Scientist: A tryptophan on a strand of Ribonuclease H sits among the heavy-chain loops of an antibody Fv.

The target is: MNDSPKKVLIYTDGACSGNPGSGGYGTVLIYNNHRKELSGGFRLTTNNRMEMMAAIVGLETLTIKCAVTLYTDSRYLVDAITKGWAKKWKANGWKRNAKENAKNPDLWEKLLDLCSQHEVDFVWVKGHAGHQENEYCDRLAVRASQQTNLPSDEVYENKGIET

The starting Fv is: VH: QVQLVQSGAEVKKPGASVKVSCKASGYTFTKHFMHWVRQAPGQGLEWMGYINIKLSETNYHQNFKDRVTMTRDTSISTAYMELSRLRSDDTAVYYCARAMFPNTDRNPLDPWGQGTTVTVSS VL: DIVMSQSPSSLSASVGDRVTITCKSSQSVLYDDGGENLLAWYQQKPGKSPKLLIYWADELNSGVPDRFSGSGSGTDFTLTISSLQPEDFATYYCQQYYDGTTFGQGTKLEIK

Co-folded model of the target and the binder:
Amino acid sequence: MNDSPKKVLIYTDGACSGNPGSGGYGTVLIYNNHRKELSGGFRLTTNNRMEMMAAIVGLETLTIKCAVTLYTDSRYLVDAITKGWAKKWKANGWKRNAKENAKNPDLWEKLLDLCSQHEVDFVWVKGHAGHQENEYCDRLAVRASQQTNLPSDEVYENKGIET
Amino acid sequence: QVQLVQSGAEVKKPGASVKVSCKASGYTFTKHFMHWVRQAPGQGLEWMGYINIKLSETNYHQNFKDRVTMTRDTSISTAYMELSRLRSDDTAVYYCARAMFPNTDRNPLDPWGQGTTVTVSS
Amino acid sequence: DIVMSQSPSSLSASVGDRVTITCKSSQSVLYDDGGENLLAWYQQKPGKSPKLLIYWADELNSGVPDRFSGSGSGTDFTLTISSLQPEDFATYYCQQYYDGTTFGQGTKLEIK
């Protein structure tokens, strides 16, 4: 039996009406012939937080080590992972430099932990056009952001994190 | 060892096209974008654009977008740049250069190919 | 395009000298979300392809001697060679990669 990790495709998108504003995430997982869709919204959040949440909730569904290809149009997400910035920020106590803190340390801690559990290849796509599953994730994210009685992004709201 | 080996020198007449190849080795070809940069004699470096090798998506500089086509063949780890409707001021050395970091467009370039001289003269 | 302006256009120096070359961008190349300056330096010798020296404004590329260093942030950047060696006589280019890519016009470093 081949001991290679199972291959999973994950498509993600975040949406936010304003930045900060009400937001949502959309995530689609594909493994063989199985498809899973995830979405959720928050009453006050940021676009970058929703892009990260879309990846996090997708990876959280995996119960065993997987080989994941994750498609996103978020330069924030792909750059920080592939250029080693997120790990550097964590190693420096969540500082970008001597004067400024890294944003979203709560979500980065979660995402880095998930990336340690799986083999995740983050693939940047330029916009949604021509990327059907990312376009679908956008619609999921927008629909989620437009629901009534959206929950709080508690860490964002409780810390009073500026935009 | 990461290496980019380009096709040989070309002499062309105005109005023709040229297609330069760039064969990659020593890394996963589909994980890194490929850029194309040219240098006219005695001049500086001029960025022409990139191709996302995995997705076959391109971003061309405005000065070239109506004349340049960037493609690739992943089965032989080779990128291509074709420039059409050549003019005498297209005489230059043409470089392929790999995006240093995988899967993203905002990159320093490392390594570079050896360059391909294209001469356009009547 | 983001315009990259290098200074000086050329200079002459002797082996052992300390030299500085500056590069100024028409807008900030600091990636606010990442906290890194998207600025690189290249060395090019006649008839050769460019060689990456420094990226993120101050990160030395593997295999590059530590007499090379980079500094600056936002719009103003400096390449420093602390003690020139004979092999350092070349043309140097800065590159922004914040929005597309643009190169400076080059600085030719010649032996005095």

How do they meet?

Colleague: The heavy-chain loops cover that residue, Trp124, and reach across to target Arg75 and Asp79, while the light-chain loops lie against helical target residues Tyr76 and Trp85. Numbering is sequential along each chain, not an antibody scheme. Every structure and binding effect here comes from computation, not measurement. Each candidate is built on and compared with the template, the best design so far.

Scientist: Heavy-chain Asp105 forms a salt bridge with target Arg75 and rests against Trp124. Rate D105F as positive, negative or null for affinity.

Colleague: Strongly negative, by prediction. No reliable binding arrangement emerges, plausibly because phenylalanine adds bulk and cannot pair with the arginine's charge.

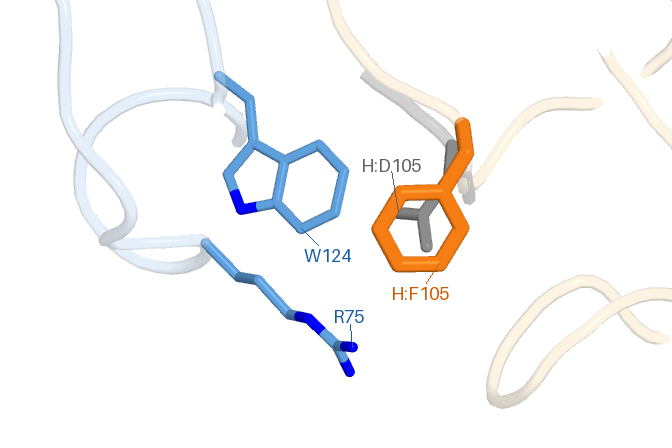
Heavy-chain D105F, with the old side chain gray, the new one orange, and target Arg75 and Trp124 blue. In every panel, a dashed line is a polar contact in that particular model; the text counts only contacts that most of the models share.

Scientist: Heavy-chain Asn103 hydrogen-bonds to target Asp121 and the backbones of Phe122 and Trp124, while heavy-chain Thr104 bonds to target Asp79. Could N103Y with T104W cost some grip?

Colleague: Yes, the predicted grip loosens greatly, and the placement becomes uncertain. Two large rings may not fit where small polar groups sit, though their effects cannot be separated.

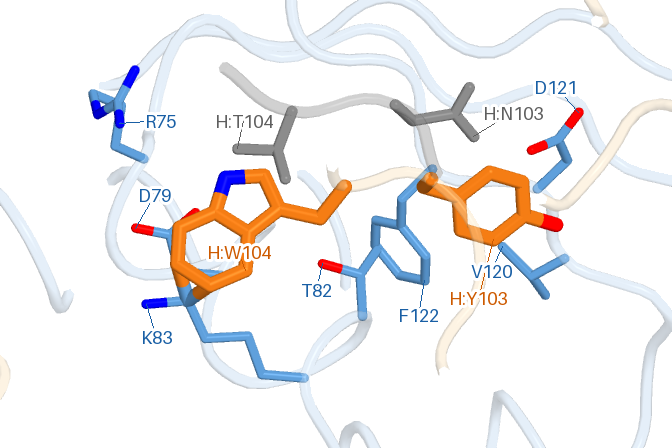
Heavy-chain N103Y and T104W near target Asp79, Asp121 and Phe122.

Scientist: Light-chain Asp33 hydrogen-bonds to target Asn48 and leans on Tyr76. Weaker or stronger with D33E?

Colleague: Stronger in the model, so this becomes the template. Glutamate keeps the Tyr76 contact but drops the Asn48 bond, and light-chain Tyr31 loses its bond to the Tyr76 backbone. These contacts don't explain the gain.

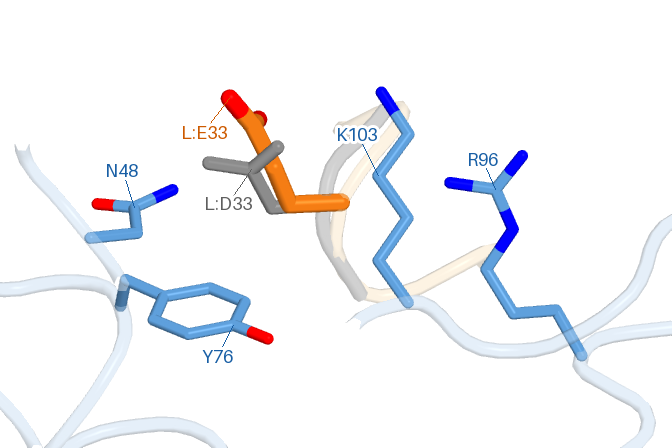
Light-chain D33E with target Asn48, Tyr76 and Arg96.

Scientist: Heavy-chain Arg106 lies against target Arg75, like charges notwithstanding, and its backbone bonds to target Lys83. I'm curious whether R106Y holds the target more firmly.

Colleague: No, far less firmly, as computed. There is no dependable structure to inspect, but arginine's flexible packing may outweigh the repulsion.

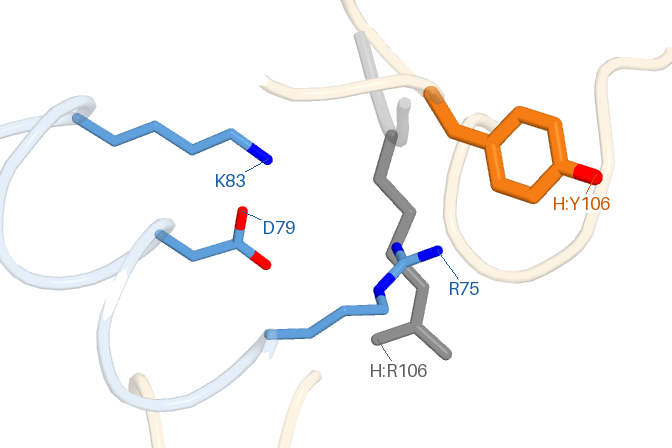
Heavy-chain R106Y with target Arg75, Asp79 and Lys83.

Scientist: Can reversing that charge with heavy-chain R106E be beneficial alongside light-chain G35Q, where glycine grazes target Arg96?

Colleague: No, the pair is predicted to be very detrimental. Yet the glutamate forms a salt bridge with target Arg75, the glutamine meets Arg96, and heavy-chain Lys54 gains a bridge to target Asp121. Such attractive contacts leave the loss unexplained.

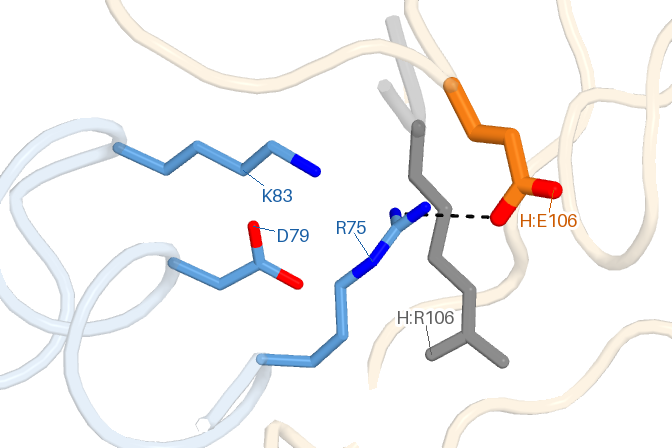
Heavy-chain R106E with target Arg75, Asp79 and Lys83.

Scientist: Heavy-chain Asn52 brushes target Trp124, and heavy-chain Asn103 bonds along the same strand. Evaluate N52R with N103F.

Colleague: It probably underperforms the template by far, with no trustworthy docking. Phenylalanine cannot make asparagine's side-chain hydrogen bonds, although the arginine could also be responsible.

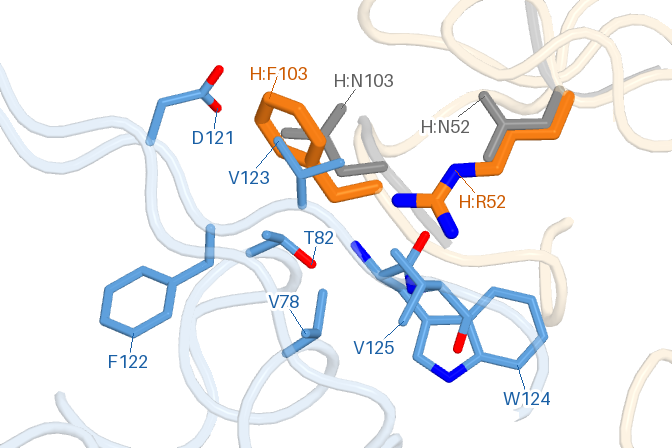
Heavy-chain N103F and N52R, laid onto the earlier design's pose, near target Asp121, Phe122 and Trp124.

Scientist: Heavy-chain Glu57 hydrogen-bonds to target His131, and the backbone of light-chain Asp32 to target Arg96. How do you rate E57Q with D32Y for affinity?

Colleague: Sharply negative, the prediction says. The glutamine bonds to the backbone of target Lys126 instead, while the tyrosine keeps the Arg96 bond and touches target Lys103. Removing two acids near basic residues may be the cost.

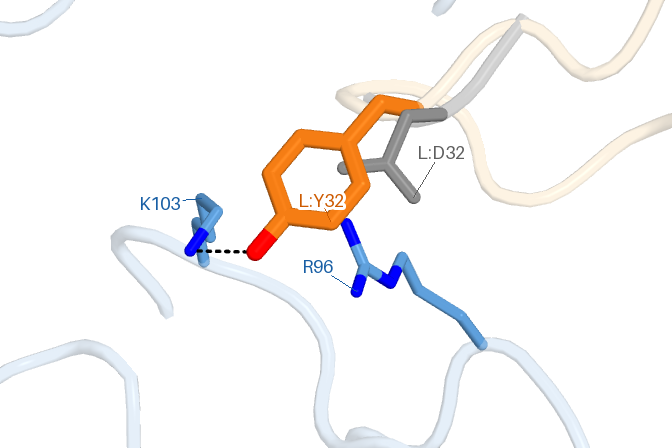
Light-chain D32Y with target Arg96 and Lys103.

Scientist: Heavy-chain Tyr50 skims target Trp124 and Lys126, and heavy-chain Leu55 rests on target Val125. Could Y50F with L55H loosen the grip?

Colleague: Yes, the modelled grip loosens severely, leaving no settled arrangement. Polar histidine may suit the valine poorly, or the missing hydroxyl may matter.

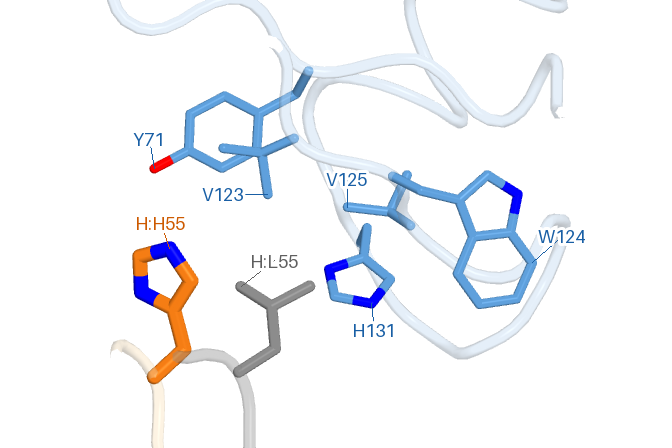
Heavy-chain L55H with target Val123, Val125 and His131.

Scientist: Heavy-chain Asn59 just reaches target Lys126, and heavy-chain Arg106 still lies along target Arg75. Weaker or stronger with N59Y and R106V?

Colleague: Much weaker, by prediction, and the new contacts are uncertain. Short, branched valine may not replace arginine's packing, but the tyrosine could contribute too.

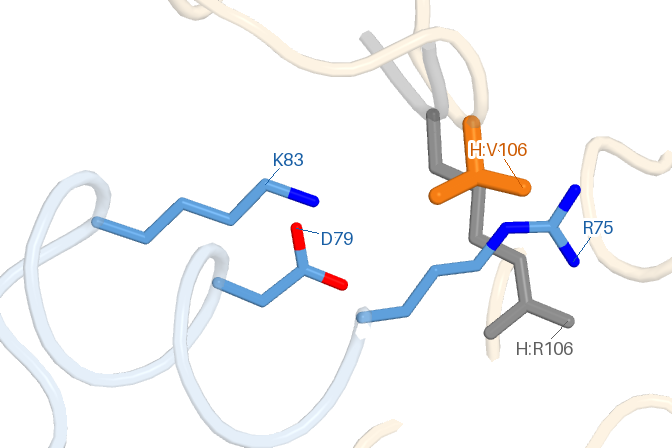
Heavy-chain R106V with target Arg75, Asp79 and Lys83.

Scientist: Light-chain Gly34 hardly meets target Trp85 and Trp89, while heavy-chain Glu57 bonds to target His131. I wonder whether G34V with E57D holds the target more firmly.

Colleague: Yes, more firmly in the model, and both enter the template. The aspartate keeps the His131 bond, and the valine nestles against target Tyr76, Trp85 and Trp89. The heavy-chain Thr58 backbone gains a bond to target Lys126, and heavy-chain Thr104 settles against target Val78 and Asp79, although light-chain Glu36 loses its bridge to target Lys88. Covering the aromatic patch plausibly helps, but neither substitution is tested alone.

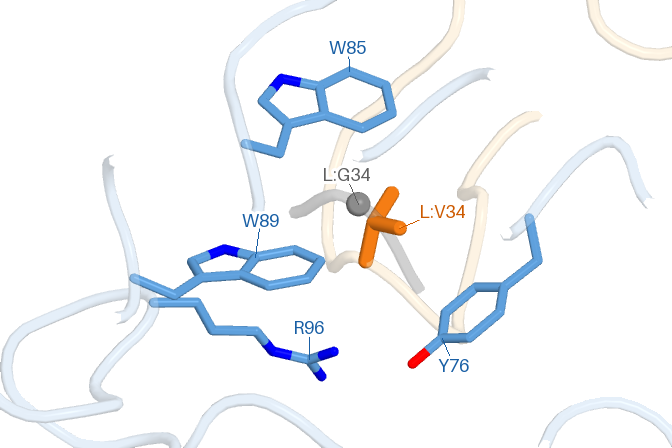
Light-chain G34V with target Tyr76, Trp85 and Trp89.

Scientist: Light-chain Tyr31 now bonds to target Asp79 and the Tyr76 backbone, and touches Trp85. Can Y31R be beneficial together with heavy-chain R106H, beside target Arg75?

Colleague: No, it is computed to be highly detrimental. Histidine preserves the Arg75 packing and the backbone bond to target Lys83. The new arginine pairs with Asp79 and bonds to the Arg75 backbone, but leaves Tyr76 and Trp85. Lost aromatic packing may matter, as may replacing heavy-chain Arg106.

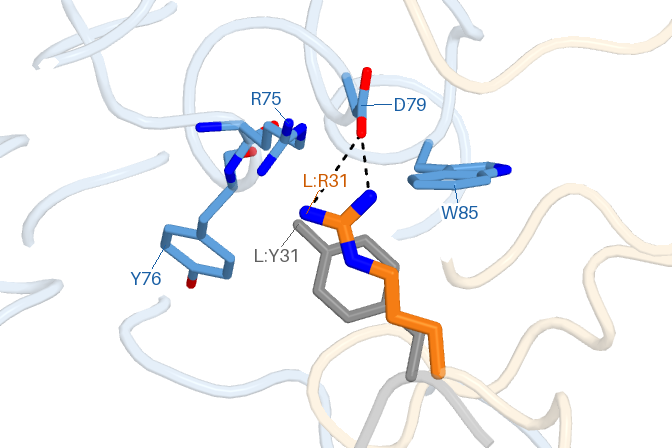
Light-chain Y31R with target Arg75, Tyr76, Asp79 and Trp85.

Scientist: Light-chain Glu33 lies on target Tyr76, with its backbone bonded to target Arg96. Evaluate E33N.

Colleague: It probably matches the template, which keeps glutamate. Both contacts persist, suggesting that a negative charge is not essential here.

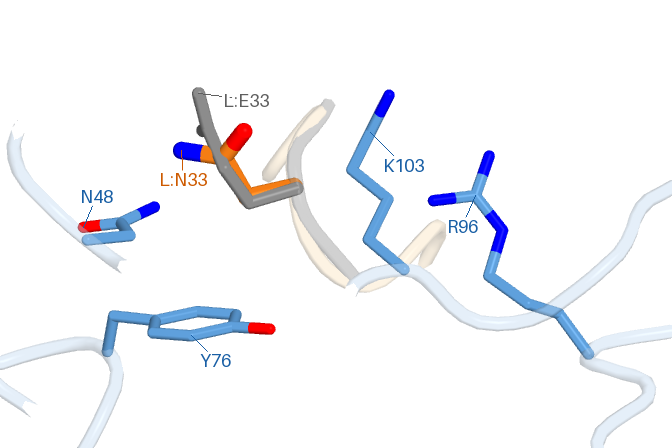
Light-chain E33N with target Asn48, Tyr76 and Arg96.

Scientist: Heavy-chain Thr104 sits against target Val78 and Asp79. Rate T104H for affinity.

Colleague: Heavily negative, by prediction. Histidine keeps those contacts, bonds to Asp79 and reaches target Arg75 and Trp124, but heavy-chain Thr58 loses its bond to target Lys126. The larger ring may nudge the interface out of alignment.

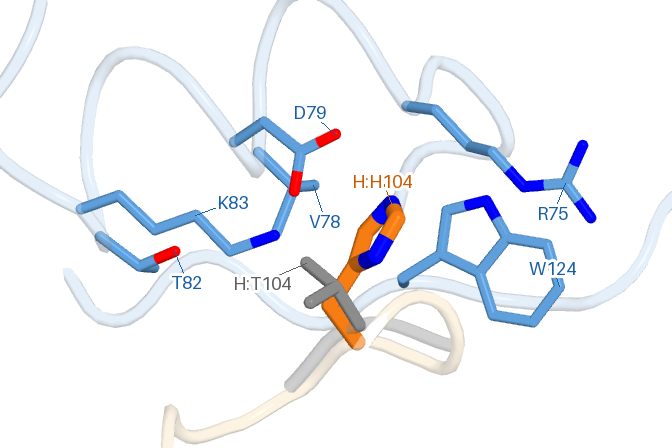
Heavy-chain T104H with target Arg75, Val78, Asp79 and Trp124.

Scientist: Heavy-chain Asp105 pairs with target Arg75, and light-chain Glu33 contacts target Tyr76 and Arg96. Could D105R with E33R cost grip?

Colleague: Yes, the expected grip is far looser, with no credible placement. Both substitutions put positive charge near target arginines, so repulsion is a likely cause.

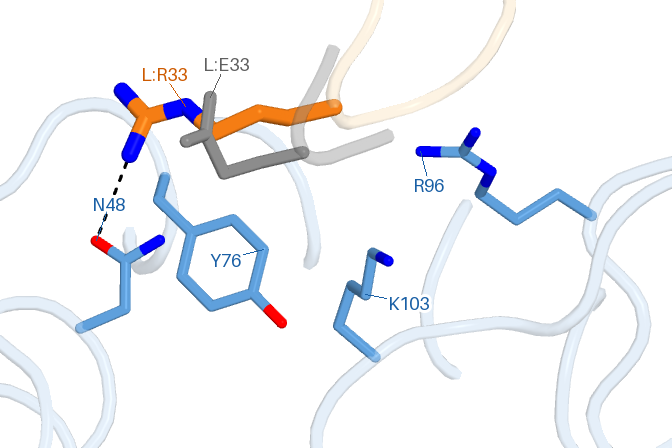
Light-chain E33R with target Tyr76, Arg96 and Lys103.

Scientist: Light-chain Tyr98 and Thr101 make no lasting target contact. Weaker or stronger with Y98L and T101V?

Colleague: Stronger, as modelled, and both join the template. Neither new residue steadily touches the target, but light-chain Tyr31 gains a bond to the backbone of target Arg75. The effect may be indirect, through loop positioning.

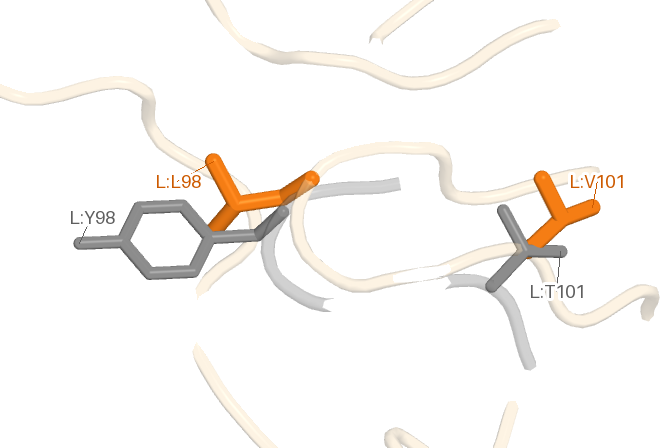
Light-chain Y98L and T101V, with no target residue close enough to draw.

Scientist: Which candidate is best overall?

Colleague: That one, carrying heavy-chain E57D and light-chain D33E, G34V, Y98L and T101V. It is predicted to bind far better than the start, with a confidently modelled interface.

Its sequence is: VH: QVQLVQSGAEVKKPGASVKVSCKASGYTFTKHFMHWVRQAPGQGLEWMGYINIKLSDTNYHQNFKDRVTMTRDTSISTAYMELSRLRSDDTAVYYCARAMFPNTDRNPLDPWGQGTTVTVSS VL: DIVMSQSPSSLSASVGDRVTITCKSSQSVLYDEVGENLLAWYQQKPGKSPKLLIYWADELNSGVPDRFSGSGSGTDFTLTISSLQPEDFATYYCQQYLDGVTFGQGTKLEIK

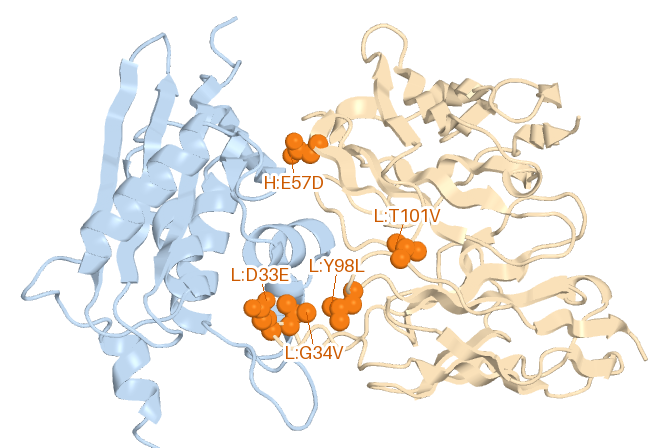
The final complex, with the target pale blue, the binder pale orange, and side chains that differ from the start as orange spheres.

Scientist: What does this target want from a binder?

Colleague: The predictions favor keeping heavy-chain CDR3 intact: Asn103 hydrogen-bonding along the target strand, compact Thr104 against the helix, acidic Asp105 facing target Arg75, and Arg106 despite its charge. Nearby, they favor hydrophobic heavy-chain Phe33 and Leu55 on target Trp124 and Val125, and an acid at heavy-chain 57 for target His131.

On the light-chain side, the preferred design has aromatic Tyr31 spanning target Asp79 and Trp85, acidic Asp32 beside target Lys103, glutamate or asparagine at 33, and small, hydrophobic Val34 on the aromatic patch. The predictions disfavor rings at heavy-chain 103 through 106 and acids reversed near target arginines, though much of that evidence comes from paired substitutions. Extra contacts alone do not ensure better predicted binding.